# A helical minibinder on a cassava repeat protein

The target is the pentacotripeptide-repeat region of a PRORP domain-containing protein from cassava, Manihot esculenta. Nothing here was made or tested: structures and binding effects alike are predictions.

Target sequence: MEESQLKPDLVTYSILINGMCKAGKINDAKELFSSLFENGLQPDVYVYSTIMKGLCQQGLMDEAYKVFKDMEKVGCLPNNCCYNIIIQGFLKHEDLPKASELIIEMVDKGFSADAATTELVVHLSLNNDLILRLLKVLARI

Starting binder: SNESEKLAAKIGGIIDEKVVEIEELLEMKKEEEEKAKDPDEAEEAKEKIKIIDLILKFLQRLLLILIKIYESLQQ

Modelled complex:
Amino acid sequence: MEESQLKPDLVTYSILINGMCKAGKINDAKELFSSLFENGLQPDVYVYSTIMKGLCQQGLMDEAYKVFKDMEKVGCLPNNCCYNIIIQGFLKHEDLPKASELIIEMVDKGFSADAATTELVVHLSLNNDLILRLLKVLARI
Amino acid sequence: SNESEKLAAKIGGIIDEKVVEIEELLEMKKEEEEKAKDPDEAEEAKEKIKIIDLILKFLQRLLLILIKIYESLQQ
């Protein structure tokens, strides 16, 4: 315990990364995430999901998806929460091809959409400006 | 749960609406395809078909998402 008190452990990194993400300091959060590996630690599913959520909130979807794929690659399997976080990110950015791919994968693995994911899909189904504009164009021709 | 049942019912209703919308667009597309055989109407009809296809592509993707979410709420 004495050596772990002198060096940040995984719990300490988790708290700091979460704090940086909530403060909107995504570059600091990414630096802490990287230094976790430099200190010989391995992120758990909570740390991965925390940085992923921060990246999604900043609109950095390519980076968030890379984190999602990286966690699978290292054997830290995404759970229901991870799937819903990344899916919500793609839905909020209206990347329906990627969102549908991940939703199929999530359901095939026995996970399910949470309420937030479901409400986003409901909203997109009922309030899509592009479809409404295309219908107006069609009616005018 | 009661909340899950309410969400599933809402999703099911939207699925039904999107199926009807897709069917209506497919029928409209079929009508425009017949008009496209007439040289006097062909350019306008082909433009309508392109727009209908864009709408269909989006709605069919959305319907797939809705069906999979509905399935997940039944698990």

Residues numbered up to 75 belong to the binder; every target residue mentioned has a higher number.

The binder lays two helices on a largely helical, hydrophobic surface. On helix 2, Ile51 and Ile55 meet the target's Leu134, Ile65 and Ile69 cover Ile103 and Val121, and Ser72 hydrogen-bonds to the backbone of Ala113. Helix 1 runs past Thr118, Val122 and Ser125.

Each design modifies the best so far, called the baseline. Substitutions come in groups, so explanations are inferences.

## Lys44, Glu61 and Gln71

With lysine in place of Glu44, glutamate in place of Arg61 and glutamine in place of Glu71, the design scores level with the baseline, which stands. Lys44 still touches Ile141, and Glu61 retains the hydrogen bond to Ser100. Both partners are uncharged, which may explain why charge reversal is tolerated. Position 71 had little contact to lose.

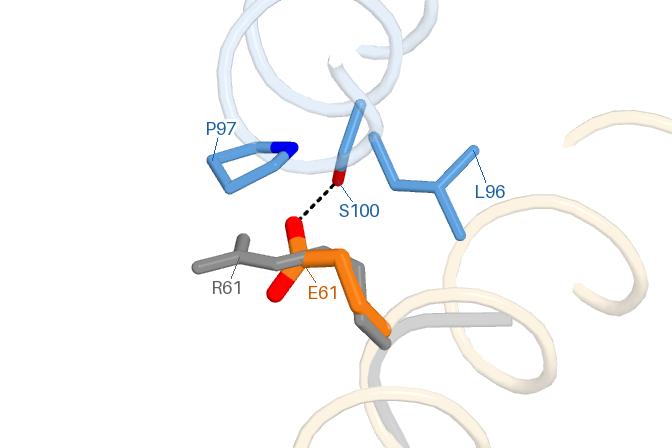
Glutamate (orange) in place of Arg61 (gray), beside target residues Leu96, Pro97 and Ser100 (blue). In every panel, a dashed line is a polar contact in that particular model; the text counts only contacts that most of the models share.

## Leu55, Leu69 and Phe75

Leucine in place of both Ile55 and Ile69, with phenylalanine in place of Gln75, is predicted to bind worse. Leu55 loses Leu135, Leu69 loses Ile103 and Ala113, and Phe75 gives up the hydrogen bond to Phe111's backbone. Leucine matches isoleucine in size but branches farther out, so shape may matter here.

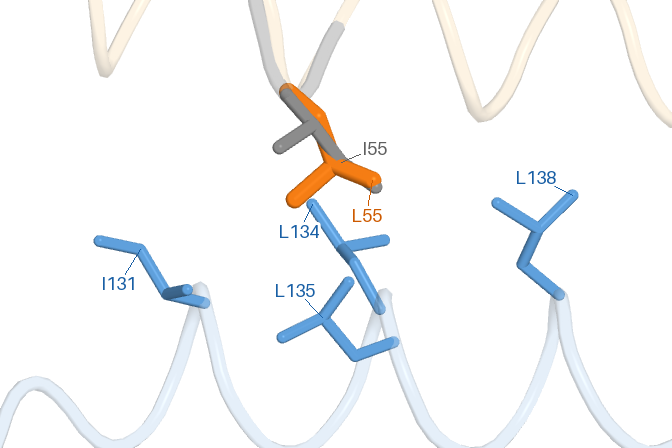
Leucine in place of Ile55, with the target's Ile131, Leu134, Leu135 and Leu138.

## Thr10, Trp62, Ala64 and Pro71

Threonine in place of Lys10, tryptophan in place of Leu62, alanine in place of Leu64 and proline in place of Glu71 score far below the baseline. No reliable complex emerges. Tryptophan may crowd the space beside Ser125, alanine offers Ile104 little surface, and proline tends to break helices.

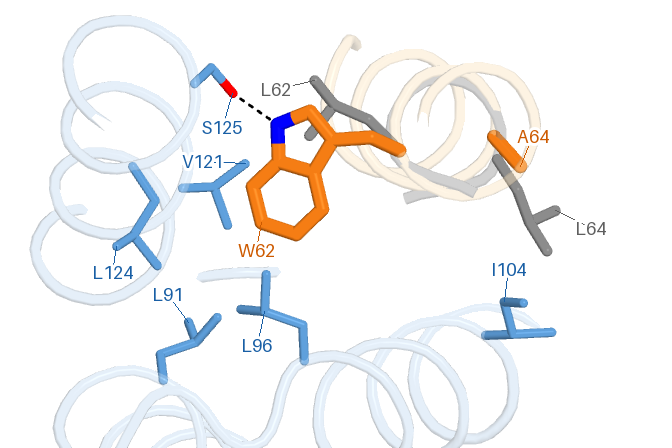
Trp62 and Ala64 in place of leucines, near the target's Leu96, Ile104 and Ser125.

## Val11, Phe48 and Arg68

Predicted binding is much worse with valine in place of Ile11, phenylalanine in place of Lys48 and arginine in place of Lys68. Val11 only grazes Thr118, and Arg68 loses Val107 and the salt bridge to Asp108. Ile141 slips away from positions 44, 47 and 48, suggesting that this end of the interface loosens.

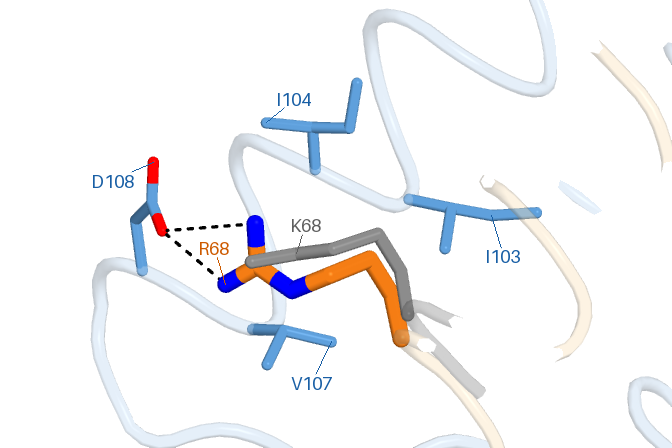
Arginine in place of Lys68, with the target's Ile104, Val107 and Asp108.

## Phe44, Leu58, Val62 and Tyr65

Phenylalanine in place of Glu44, leucine in place of Phe58, valine in place of Leu62 and tyrosine in place of Ile65 leave the design far below the baseline. Its placement is uncertain. Ile65 sat among Leu96, Ile103 and Val121, where a tyrosine ring may not fit.

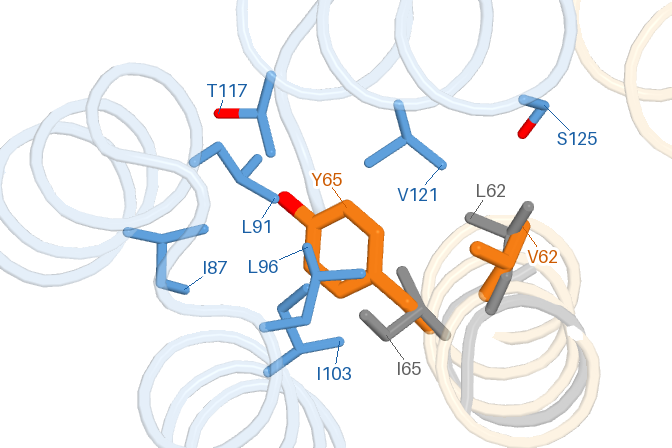
Tyr65 and Val62 laid onto the baseline pose, near the target's Leu96, Ile103 and Val121.

## Asn62, Met65, His72 and Lys73

The design with asparagine in place of Leu62, methionine in place of Ile65, histidine in place of Ser72 and lysine in place of Leu73 scores below the baseline. Asn62 gains a hydrogen bond to Ser125, and His72 bonds to Phe111's backbone instead of Ala113's. However, Met65 shifts toward Leu91 and off Val121, while helix 1 loses packing. The new polar contacts apparently do not compensate.

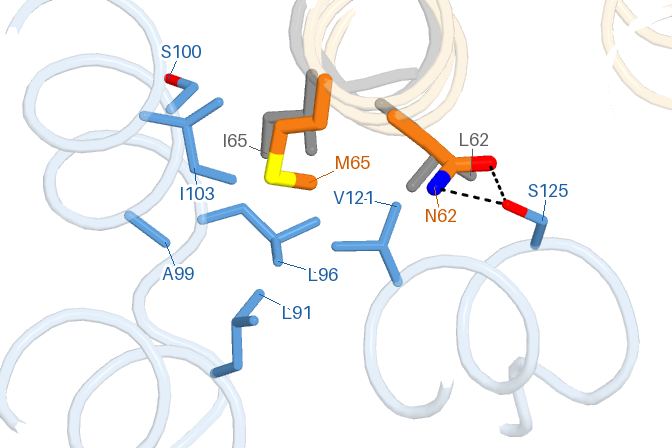
Met65 and Asn62, with the target's Leu91, Ile103, Val121 and Ser125.

## Val55, Val62 and Phe66

Valine in place of both Ile55 and Leu62, with phenylalanine in place of Leu66, is predicted to bind much worse. The model finds no convincing arrangement. The valines may underfill the interface, while a ring could crowd Val121.

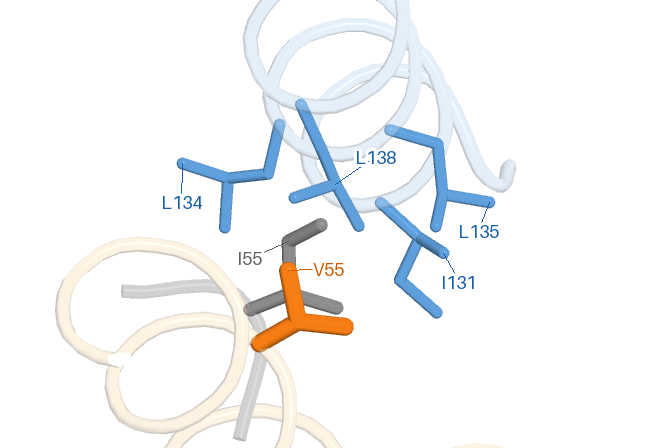
Valine in place of Ile55, with the target's Ile131, Leu134 and Leu135.

## Val14, Val51 and Leu68

With valine in place of both Ile14 and Ile51, and leucine in place of Lys68, the design scores above the baseline and replaces it. Val51 keeps Leu134, Val137 and Leu138, while Val14 keeps Val122 but loses Leu126. Leu68 trades Val107 and the Asp108 salt bridge for Ile103, retaining Ile104; a nonpolar side chain plausibly suits these isoleucines. Elsewhere, Lys10 pairs with Glu119, and Leu62 moves from Ser125 to Leu96.

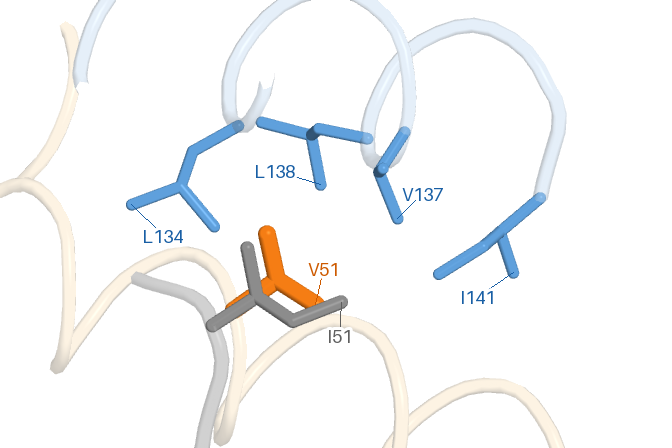
Valine in place of Ile51, with the target's Leu134, Val137 and Leu138.

## Tyr44, Phe48, Phe59 and Arg72

Tyrosine in place of Glu44, phenylalanine in place of both Lys48 and Leu59, and arginine in place of Ser72 score far below the new baseline. No dependable pose results. Ser72 lay against the target's loop, where arginine may lack room, and the added rings could disturb packing around Ile131 and Ile141.

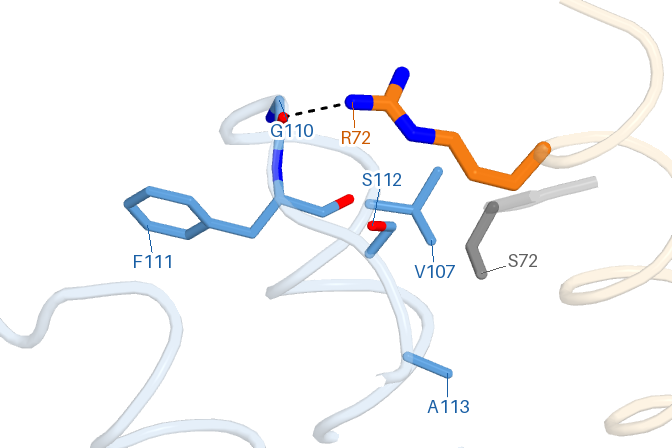
Arginine in place of Ser72, with the target's Phe111, Ser112 and Ala113.

## Gly10, Ile18 and Ser54

Glycine in place of Lys10, isoleucine in place of Lys18 and serine in place of Leu54 are predicted to bind much worse. Each removes something: the Glu119 salt bridge and Val122 packing, the hydrogen bond to Ser125's backbone, and most contact with Leu134, respectively. Glycine may also destabilize helix 1.

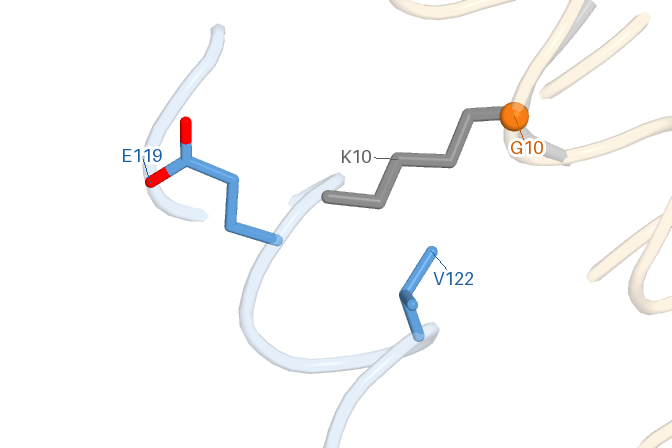
Glycine in place of Lys10, with the target's Glu119 and Val122.

## Glu18, Pro62 and Ile73

With glutamate in place of Lys18, proline in place of Leu62 and isoleucine in place of Leu73, the score falls far below the baseline. The binder has no well-defined position. Proline probably distorts helix 2 mid-interface, and glutamate cannot donate a hydrogen bond to Ser125's backbone.

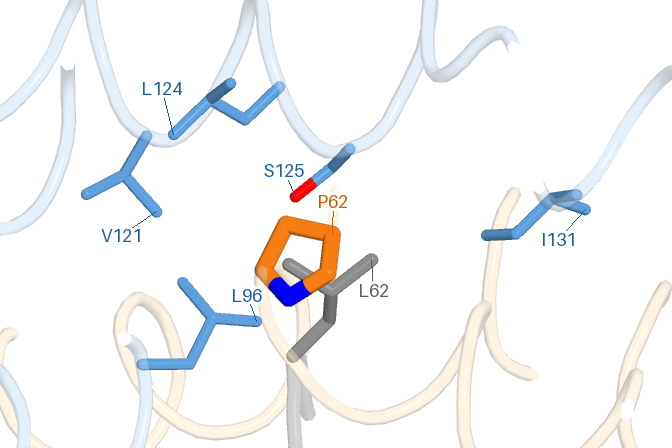
Pro62 laid onto the baseline pose, near the target's Leu96, Val121 and Ser125.

## Ile44, Met58 and Asn75

Isoleucine in place of Glu44, methionine in place of Phe58 and asparagine in place of Gln75 leave predicted binding essentially unchanged, and the baseline stays. Ile44 only brushes Ile141. Met58 loses Leu96 and Asn128 but holds Leu130 and Ile131, and Asn75 preserves the bond to Phe111. Added packing by Leu62, Leu66 and Ile69 may offset the losses.

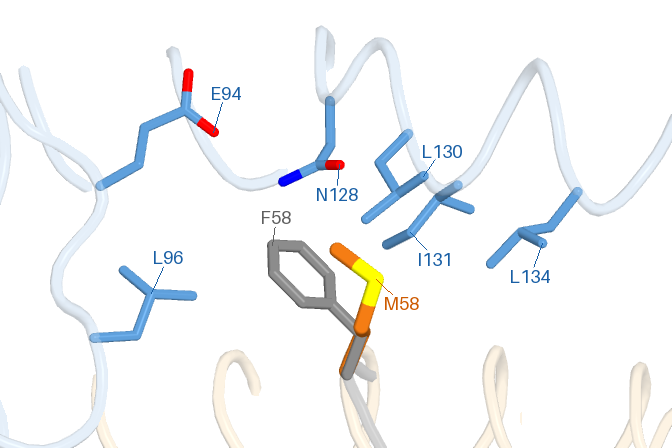
Methionine in place of Phe58, with the target's Leu96, Leu130 and Ile131.

## Ala44, Ser58, Gln69 and Val75

Far lower scores follow from alanine in place of Glu44, serine in place of Phe58, glutamine in place of Ile69 and valine in place of Gln75. The complex cannot be modelled with confidence. Ser58 and Gln69 bring polar groups to sites that covered Ile131 and Ile103, a likely mismatch.

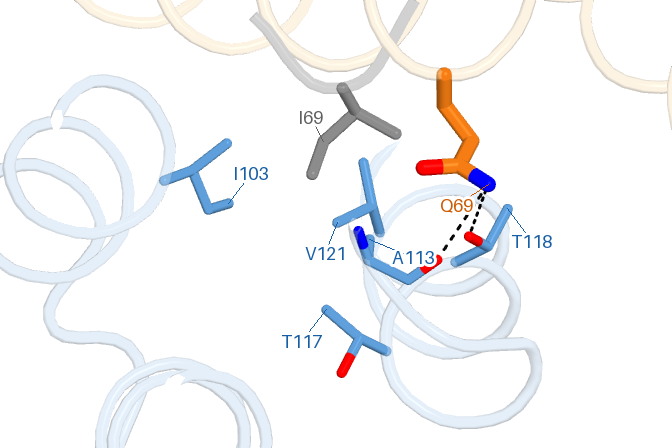
Glutamine in place of Ile69, with the target's Ile103, Ala113 and Thr118.

## Ser11, Met66 and Met72

Serine in place of Ile11, with methionine in place of both Leu66 and Ser72, is predicted to bind much worse. Met72 reaches Met106 and Val107 but forfeits the hydrogen bond to Ala113. Ser11 loses Thr118, Met66 leaves Val121 for Ser125, and the Lys10 salt bridge disappears. Extra packing at one end seems unable to repay these losses.

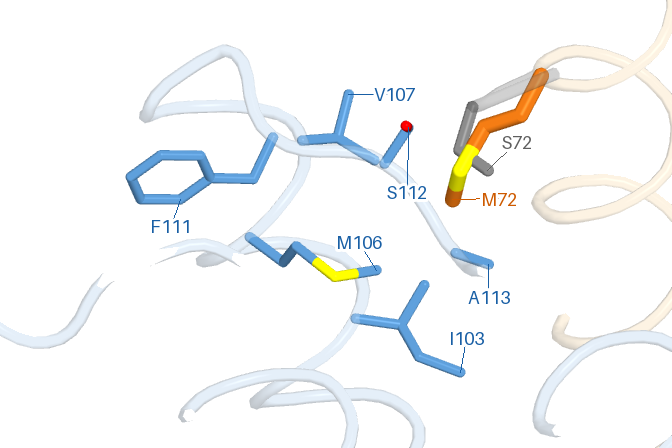
Methionine in place of Ser72, with the target's Met106, Val107 and Ala113.

## Leu11, Ser44, Tyr59 and Trp69

A design with leucine in place of Ile11, serine in place of Glu44, tyrosine in place of Leu59 and tryptophan in place of Ile69 scores far below the baseline. Its docking is unresolved. Tryptophan may be too large for the space among Ile103, Ala113 and Thr118.

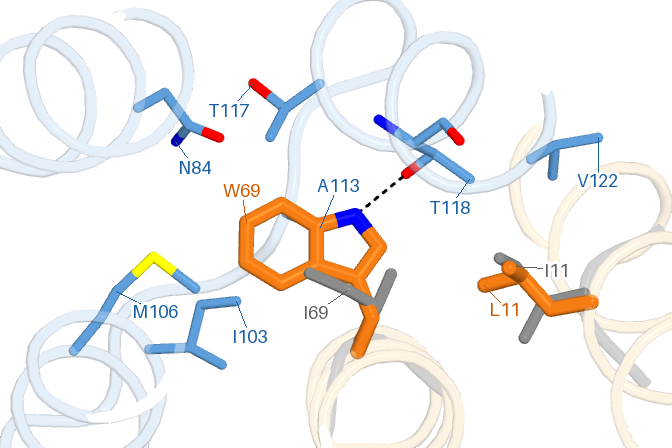
Trp69 and Leu11, with the target's Ile103, Ala113, Thr118 and Val122.

## Phe14, Phe44, Ser65 and Tyr72

Phenylalanine in place of both Val14 and Glu44, serine in place of Ile65 and tyrosine in place of Ser72 make predicted binding much worse. No trustworthy pose appears. Serine would leave Ile65's hydrophobic site underfilled, while tyrosine may crowd the loop.

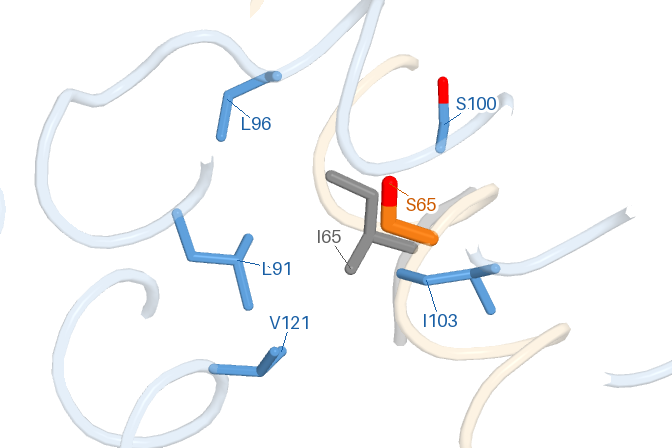
Ser65 laid onto the baseline pose, near the target's Leu96, Ile103 and Val121.

## Val11, Tyr18, Leu47 and Gln61

Valine in place of Ile11, tyrosine in place of Lys18, leucine in place of Glu47 and glutamine in place of Arg61 score above the baseline and are carried forward. Tyr18 preserves the hydrogen bond to Ser125's backbone, and Leu47 gives Ile141 a nonpolar partner. Ile55 gains Leu138, while Phe58 shifts from Leu96 toward Leu134. Val11 and Gln61 make only slight contact, so the contacts explain the gain only partly. Valine at 11 evidently need not spoil a design, despite its earlier showing.

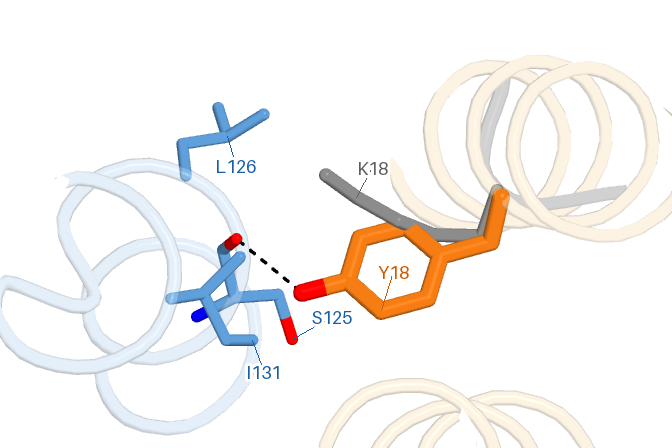
Tyrosine in place of Lys18, with the target's Ser125, Leu126 and Ile131.

## Leu21, Gln55, Phe64 and Val66

With leucine in place of Glu21, glutamine in place of Ile55, phenylalanine in place of Leu64 and valine in place of Leu66, the design is predicted to bind much worse. Gln55 abandons Leu134, Leu135 and Leu138 for Leu132, probably because its amide suits that nonpolar patch poorly. Val66 loses Ser125, and Leu21 lies against charged Asp129. Phe64's added packing on Ile104 does not rescue the design.

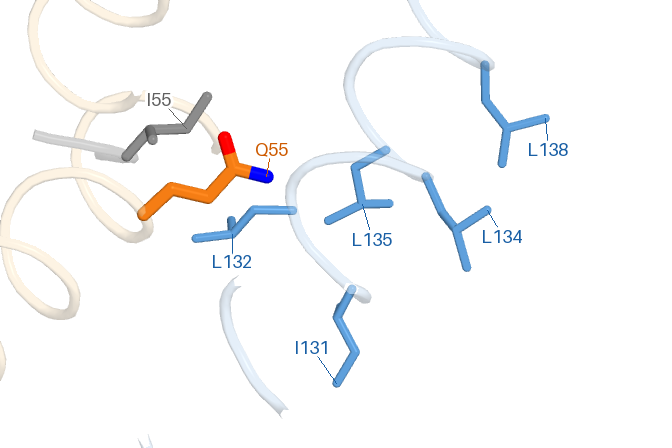
Glutamine in place of Ile55, with the target's Leu132, Leu134, Leu135 and Leu138.

## Trp25, Ile62, Ala69 and Phe72

Tryptophan in place of Leu25, isoleucine in place of Leu62, alanine in place of Ile69 and phenylalanine in place of Ser72 score far below the baseline. The binder adopts a different pose. Trp25 meets Leu138, Ile62 moves to Thr118 and Val121, and positions 69 and 72 lose steady contact, suggesting that their original residues helped hold helix 2 in register.

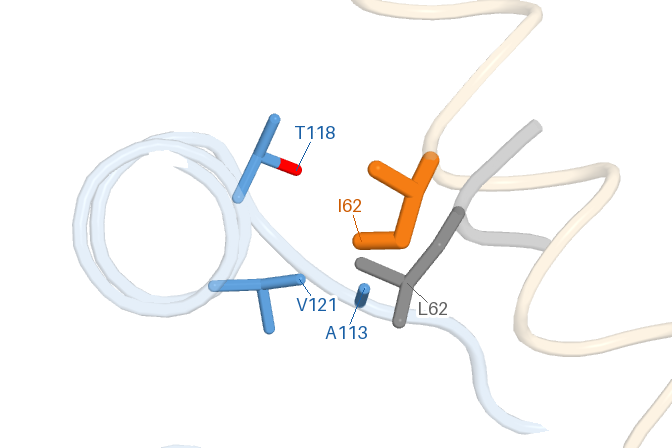
Isoleucine in place of Leu62, with the old binder laid onto the new pose, near the target's Thr118 and Val121.

## What the target asks of a binder

The best design carries Val11, Val14, Tyr18, Leu47, Val51, Gln61 and Leu68. It scores above the starting design, with a confidently predicted interface.

Final binder: SNESEKLAAKVGGVIDEYVVEIEELLEMKKEEEEKAKDPDEAEEAKLKIKVIDLILKFLQQLLLILILIYESLQQ

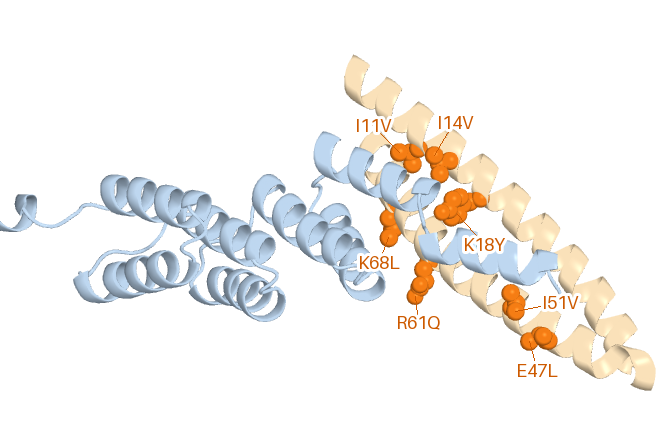
The final complex, with the target pale blue, the binder pale orange and substituted side chains as orange spheres.

The predictions favor a closely fitted hydrophobic stripe along helix 2. Ile55 covers Leu134, Leu135 and Leu138; Leu62 meets Leu96; Ile65 and Ile69 cover Ile103 and Val121, with Leu66 alongside. Every design altering these positions scores lower, although no substitution is tested alone. Position 58 appears to need a large nonpolar residue, phenylalanine or methionine, and both improvements include a charged residue becoming leucine beside a target isoleucine, at 68 and at 47.

Around this stripe, the predictions favor Lys10 near Glu119, a hydrogen-bond donor at 18 for Ser125, a small serine at 72 for Ala113 and an amide at 75 for Phe111. Positions 44 and 61 look more permissive. The changes to avoid are prolines in helix 2, bulky residues at 72, and polar, undersized or oversized replacements for the stripe's isoleucines and leucines.